Target, an ECF-subfamily RNA polymerase sigma-70 factor from Clostridia: MPQEIQESSRSVIERLMEQYGSSLLRMCALYLKDADLAQDAVQETFIRAYRHLDNYRGESSEKTWLTAIAMNVSRDMLRTAWFRHQSRSTDIDVLPEQPADFEFPDNTVLTEVMHLPAKYREVILLRYYEGLKLKEVASALGLSDGRVRSRLNKANELLRDRLKEWYYNEEQ

Starting minibinder, 75 residues: MKDEKFIKKLLEKNGFEKIGDEDPGLEGIYLWAQFNQLKDTKPELFKEFLKVAKELFPNHSDFFEEELEEEEEEE

The predicted pose of the binder on its target:
């Protein structure tokens, strides 16, 4: 393994974008249900990551760290006038391209995830789409472990009946 | 084992391997959907499902290990 030369902050962000950008885009798109907003969320995510790179001390993996930023950016977009302001903006820069990997298969599971209220959708995406551990989900969202478990349990309950036919109809 | 074969057949019926190769995050969502349904309808198979899925989907092994630990703590 070559000796690590200190990467510049710019070089680190470029590597992280190449490595995680598409996955974060897909997560943000599932959360925001808006492809243009998902593009904006990923851009803001890497801007924040660049500004805070010196503060990242490796206490979590790079994936976990970036995922937390991306989800917090996305939550801010849903809650704030920035969402409404952004949707009214004139086209002052190049139009965002639709990501090549943005399209999802049409299926019942994704439809039901997309129908969850945002507070349940965020815990499902962090836990099961991004694979974060329960404590990492809690840290990313600023919630107690117990609150995360409660939301996951409720999300599981909300989806359970809707998916039963998918798994068991052939036994008749 | 009969339960393992049932779980593998269920995963194959739903085309899970094809989707997972293109988007590992979607693989995680689909695995969650299957274990969530199994927990409700066949809870006696839930722990075995987690063990089988952990072996079949190594990209998600940390997730399944954490779920197995939670099941053991609640017993």
């Amino acid at each position: 393994m070559p000796q690590e030369i200190q990467e510049s902050s710019r070089s680190v962000i470029e590597r992280l974008m190449e490595q995680y950008g598409s996955s974060l885009l897909r997560m943000c798109a599932l959360y925001l249900k808006d492809a243009d907003l998902a593009q904006d969320a990923v851009q803001e995510t890497f801007i924040r990551a660049y500004r805070h790179l010196d503060n990242y001390r490796g206490e979590s993996s790079e994936k976990t760290w970036l995922t937390a930023i991306a989800m917090n950016v996305s939550r801010d977009m849903l809650r704030t006038a920035w969402f409404r302001h952004q949707s009214r903006s004139t086209d002052i820069d190049v139009l965002p391209e639709q990501p090549a990997d943005f399209e999802f298969p049409d299926n019942t599971v994704l439809t039901e995830v997309m129908h969850l209220p945002a507070k349940y959708r965020e815990v499902i995406l962090l836990r099961y789409y991004e694979g974060l551990k329960l404590k990492e989900v809690a840290s990313a969202l600023g919630l107690s472990d117990g609150r995360v478990r409660s939301r996951l349990n409720k999300a599981n309950e909300l989806l359970r009946d809707r998916l039963k036919e998918w798994y068991y109809n052939e036994e008749q | 084992m009969k339960d393992e074969k049932f779980i593998k057949k269920l995963l194959e019926k739903n085309g899970f391997e094809k989707i997972g190769d293109e988007d590992p995050g979607l693989e995680g969502i689909y695995l969650w959907a299957q274990f969530n349904q199994l927990k409700d309808t066949k809870p006696e198979l839930f722990k075995e499902f987690l063990k089988v899925a952990k072996e079949l989907f190594p990209n998600h092994s940390d997730f399944f290990e954490e779920e197995l630990e939670e099941e053991e703590e609640e017993e």

The site is mostly helical. It offers nonpolar and aromatic target side chains, including Val109, Leu110, Ile124, Tyr128, Leu159 and Trp166, alongside the basic Arg127, Arg149 and Arg160. Nothing here is measured: all structures and effects on binding are computed. The starting design has no reliable placement on the target.

## Variant 1

In the Y30F+F35H+L38F+K42P variant, predicted binding is weaker than in the parent sequence, the best design so far, which is kept. Three replacements lie in binder helix 3 and the proline in a loop. Neither design docks convincingly, so contacts cannot explain the loss.

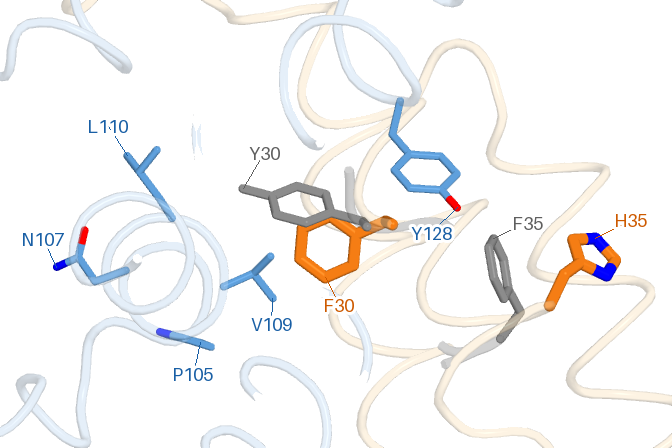
Y30F and F35H, with old side chains gray, new ones orange, and target residues including Asn107, Val109 and Tyr128 blue. Here and below, any dashes link polar atoms that lie close in one sampled model; the text follows the consensus of the predictions, so the two can differ.

## Variant 2

Bearing F35L, the binder is expected to bind with about unchanged strength. Trading an aromatic ring for a branched aliphatic group in helix 3 leaves the placement unresolved, and binder Phe35 stays.

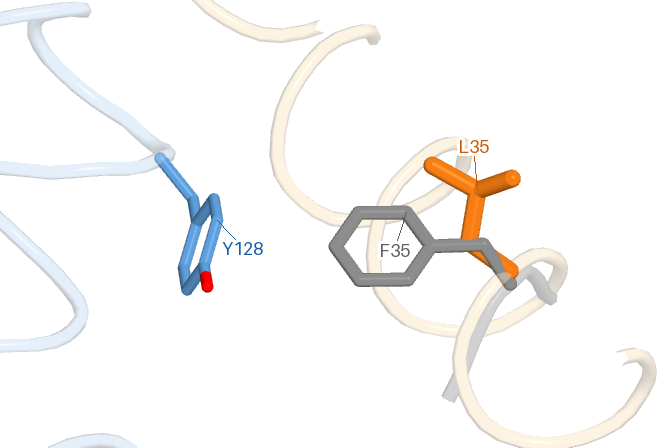
F35L with target Tyr128.

## Variant 3

Applied to this binder, W32M is predicted to benefit binding. The complex now has a defined arrangement, with Met32 of binder helix 3 resting against target Tyr128 and Leu159. A slender, flexible side chain probably fits where the rigid indole cannot. This variant becomes the parent sequence.

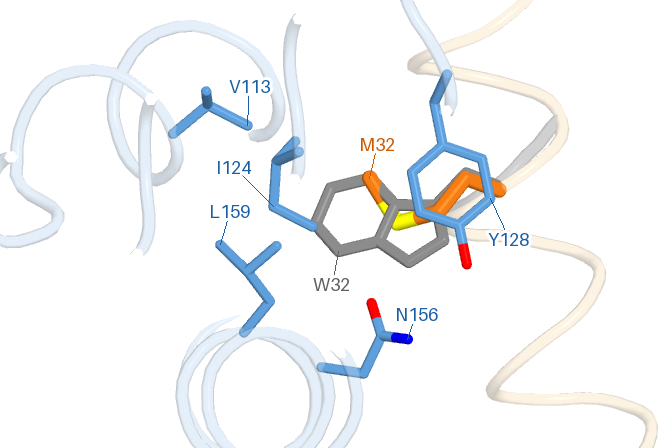
W32M with target Ile124, Tyr128 and Leu159.

## Variant 4

Consider E22D+I29V+T41V. Relative to the parent sequence, modelled affinity is lowered, and the variant, no longer reliably placed, is dropped. In the parent, binder Ile29 lies against target Tyr128 and Tyr129, while binder Glu22 and Thr41 only graze target Arg26 and Tyr168, respectively. Shortening Ile29 is a plausible cause, but it is not tested alone.

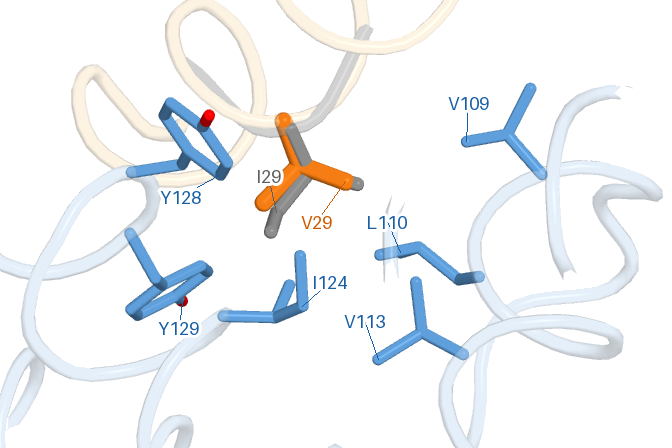
I29V with target Val109, Leu110, Tyr128 and Tyr129.

## Variant 5

Compared with the parent sequence, the binder carrying Y30M+D40E+F63M shows a computed gain in affinity, and all three replacements are carried forward. Binder Tyr30 hydrogen-bonds to target Asn107 and touches Val109, whereas Met30 only brushes target Asn107 and Trp166. Binder Glu40 still meets target Arg160, without the salt bridge of Asp40. In binder helix 5, Met63 keeps the phenylalanine's partners, target Arg127 and Tyr128.

Elsewhere, binder Ile29 reaches target Leu110, and binder Asn36 exchanges its earlier hydrogen bond to target Asn156 for bonds to that residue's backbone and to Arg160. Binder Asp23 and Leu26 lose some packing. Helix 3 may be seated better, though no single replacement can be credited.

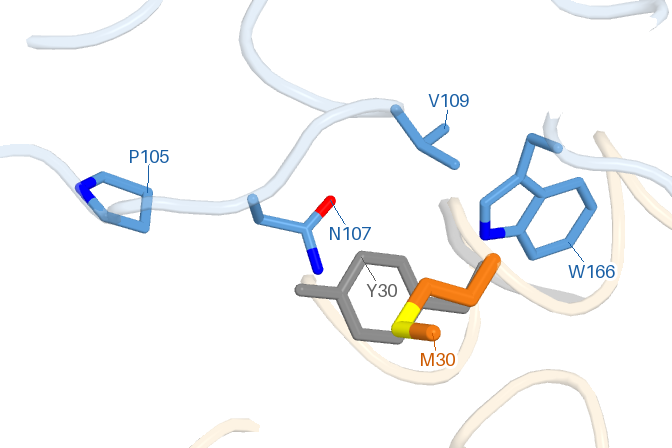
Y30M with target Asn107, Val109 and Trp166.

## Variant 6

In the N14H variant, the modelled association is weaker than in the parent sequence. Asn14, in binder helix 1, leans on target Trp166, but the histidine finds no lasting partner. Binder Asn36 also reverts to its earlier hydrogen bonding, which may contribute despite new contacts from binder Glu22 and Asp23. The parent is kept.

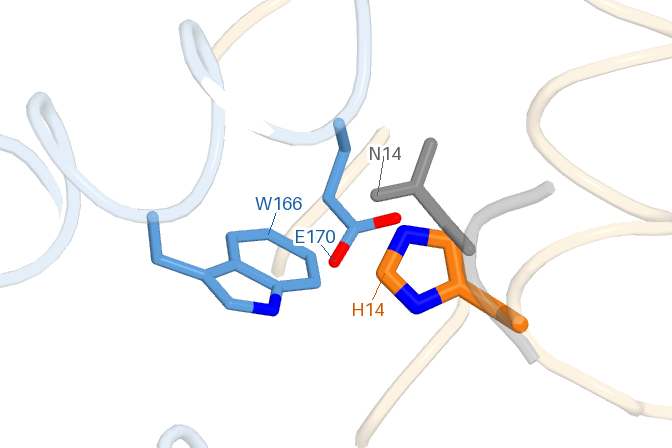
N14H with target Trp166 and Glu170, the old binder superimposed on the new pose.

## Variant 7

Bearing F35H, the binder is predicted to bind far less strongly. Binder Phe35 sits against target Tyr128, and with histidine there the whole placement becomes uncertain. The smaller, more polar ring is probably a poor cover for the tyrosine. Phe35 stays.

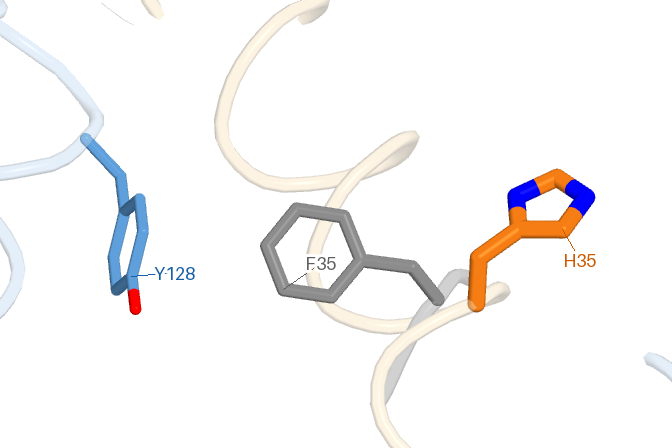
F35H with target Tyr128.

## Variant 8

Applied together, N14R+E22I+E74Q are predicted to be roughly neutral and are not retained. Binder Arg14 keeps the contact with target Trp166 and adds a salt bridge to Glu170, while binder positions 22 and 74 have no persistent contact before or after. The bridge may be worth little in water, or be offset by binder Ile29 losing target Leu110.

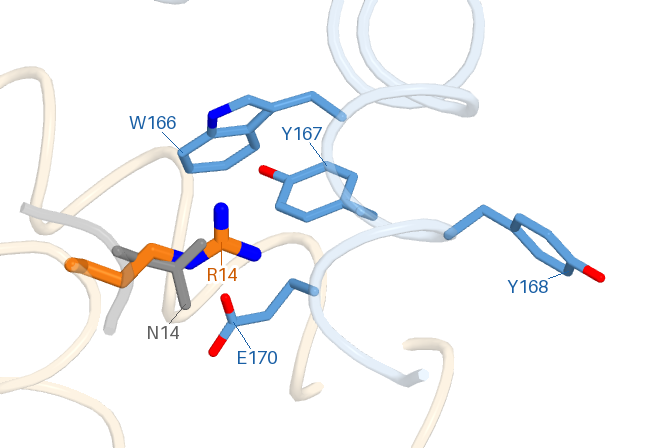
N14R with target Trp166 and Glu170.

## Variant 9

Consider I29K. Computed affinity falls far below that of the parent sequence, which is kept. Binder Ile29 nestles among target Val109, Leu110, Tyr128 and Tyr129, whereas the lysine variant has no dependable binding mode. Burying a charge in this nonpolar patch is the likely penalty.

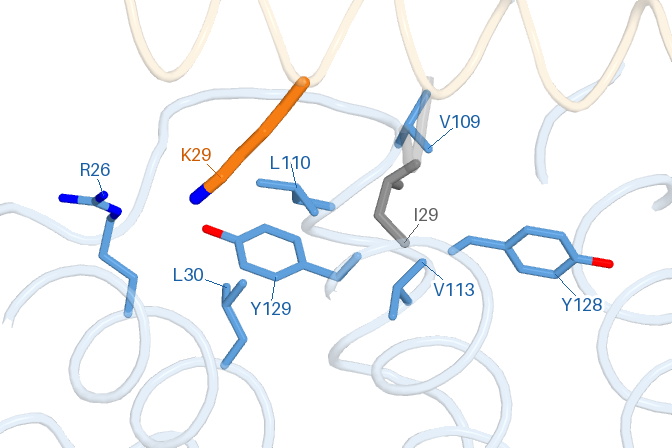
I29K superimposed on the earlier design's pose, with target Val109, Leu110, Tyr128 and Tyr129.

## Variant 10

Compared with the parent sequence, the binder carrying M32I shows a predicted loss of affinity. Binder Met32 reaches target Ile124, Tyr128 and Leu159, but isoleucine retains only Tyr128. Binder Asn36 also loses its hydrogen bonds to target Asn156 and Arg160. Hydrophobicity alone seems insufficient without methionine's reach and flexibility, and Met32 stays.

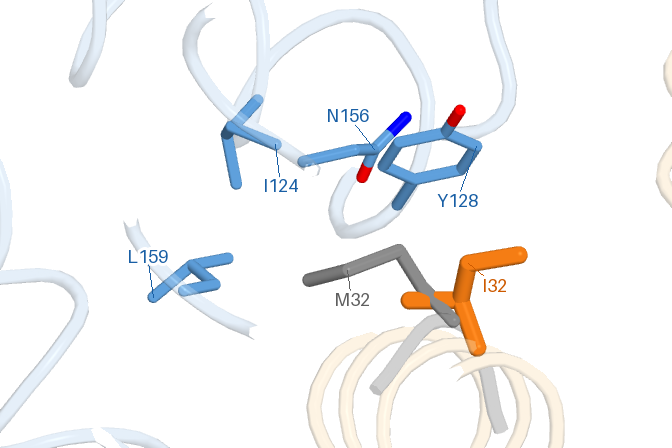
M32I with target Ile124, Tyr128 and Leu159.

## Variant 11

In the N36Q variant, computed binding is much weaker than in the parent sequence. Binder Gln36 still hydrogen-bonds to target Arg160 but misses the backbone of target Asn156. The binder shifts, and its Met32, Ala33 and Gln37 lose packing against target Ile124, Trp166 and Arg160, respectively. The extra methylene appears to push helix 3 out of position, so Asn36 stays.

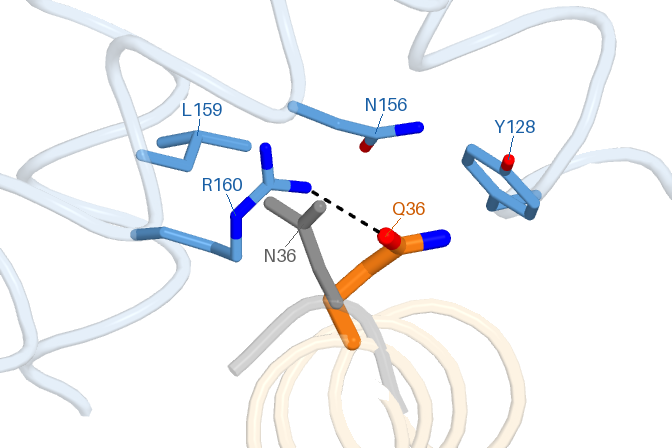
N36Q with target Asn156 and Arg160.

## Variant 12

Bearing K13T, the binder has about the same expected binding strength. Neither side chain at this helix 1 position engages the target consistently, which probably explains the indifference. Binder Asp23 gains packing against target Tyr129 without evident benefit, and the parent is kept.

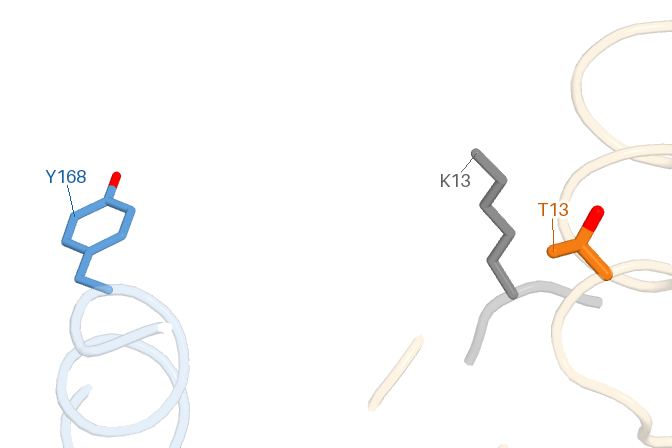
K13T with target Tyr168.

## Variant 13

Applied to this binder, E70I is predicted to improve binding and enters the parent sequence. Glu70, in binder helix 5, forms a salt bridge with target Arg149. Isoleucine instead lies against both that arginine and target Leu134. Covering nonpolar surface here may be worth more than the charge pair.

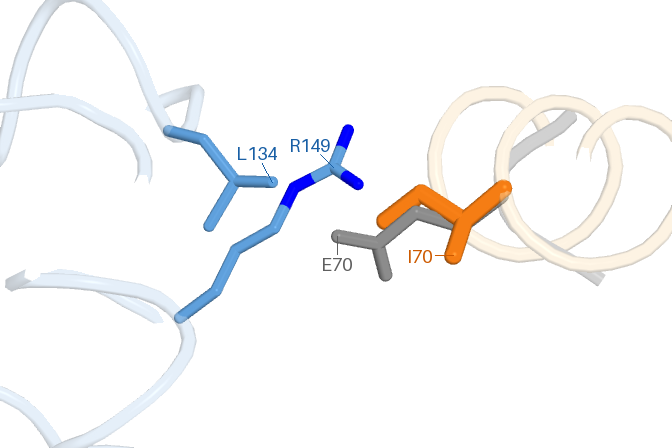
E70I with target Leu134 and Arg149.

## Variant 14

Consider L10T+E66F+I70V. Modelled affinity is sharply lowered, and the variant is dropped. Binder Glu66 forms a salt bridge with target Arg127 and a hydrogen bond to the backbone of target Leu134. Phenylalanine can do neither and merely skims target Arg149. Binder Val70 loses the isoleucine's packing, and Thr10 loses a faint contact with target Tyr168.

The binder also moves, separating its Phe35 from target Tyr128 and breaking its Glu67 bridge to target Arg127. Losing Glu66 may matter most, but the replacements are not separated.

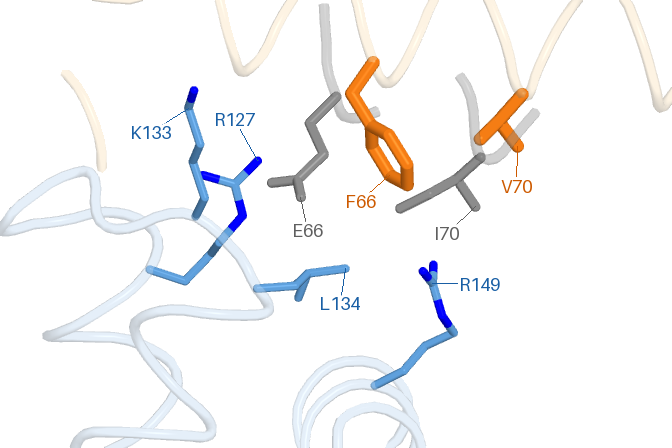
E66F and I70V with target Arg127, Lys133, Leu134 and Arg149.

## Variant 15

Compared with the parent sequence, the binder carrying L10I+N14H+Q34I+E48L shows a predicted gain in affinity, and the set is adopted. Binder Asn14 has no stable contact in this parent, whereas His14 lies against target Trp166 and Tyr167 and hydrogen-bonds to their backbone. In binder helix 3, Ile34 keeps the glutamine's contact with target Tyr167 and adds Trp166. Binder position 10 remains marginal and position 48 unengaged. Binder Lys13 now meets target Glu170, while binder Met30 leaves target Trp166.

N14H alone is unfavorable in variant 6, so histidine may depend on its surroundings, perhaps Ile34, or the other replacements may supply the gain.

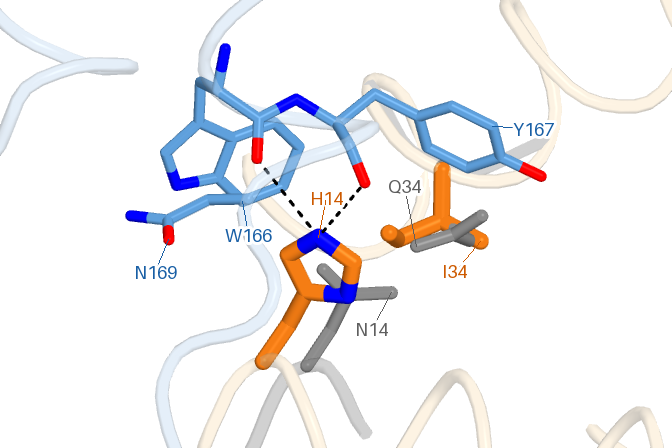
N14H and Q34I with target Trp166 and Tyr167.

## The resulting design

Variant 15 is the best overall, with far better predicted binding than the start. It carries L10I+N14H+Y30M+W32M+Q34I+D40E+E48L+F63M+E70I.

Final sequence: MKDEKFIKKILEKHGFEKIGDEDPGLEGIMLMAIFNQLKETKPELFKLFLKVAKELFPNHSDMFEEELEIEEEEE

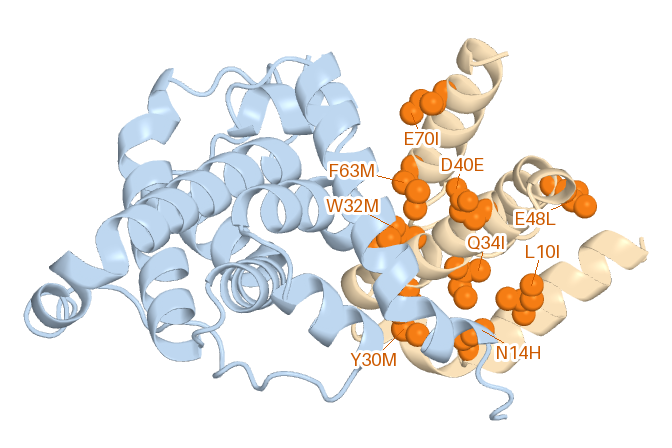
The whole final complex, target pale blue and binder pale orange, with side chains that differ from the start as orange spheres.

## What this target wants

The predictions favor an interface centered on binder helix 3. Ile29 covers the target's Val109, Leu110, Tyr128 and Tyr129, a flexible Met32 reaches target Ile124 and Leu159, and a nonpolar Phe35 meets target Tyr128. Beside them, the short amide of binder Asn36 links the target's Asn156 backbone and Arg160, an arginine also held by binder Gln37 and Glu40.

On binder helix 5, they favor acidic Glu66 and Glu67 facing target Arg127, with hydrophobic Ile70 on target Leu134. Binder His14 and Ile34 suit target Trp166 and Tyr167, though the evidence for them comes only as part of a set.

The predictions disfavor lysine at binder position 29, bulky tryptophan or branched isoleucine at 32, histidine at 35 and a longer amide at 36. Less certainly, they argue against shortening Ile29 or Ile70 and against removing the acid at 66.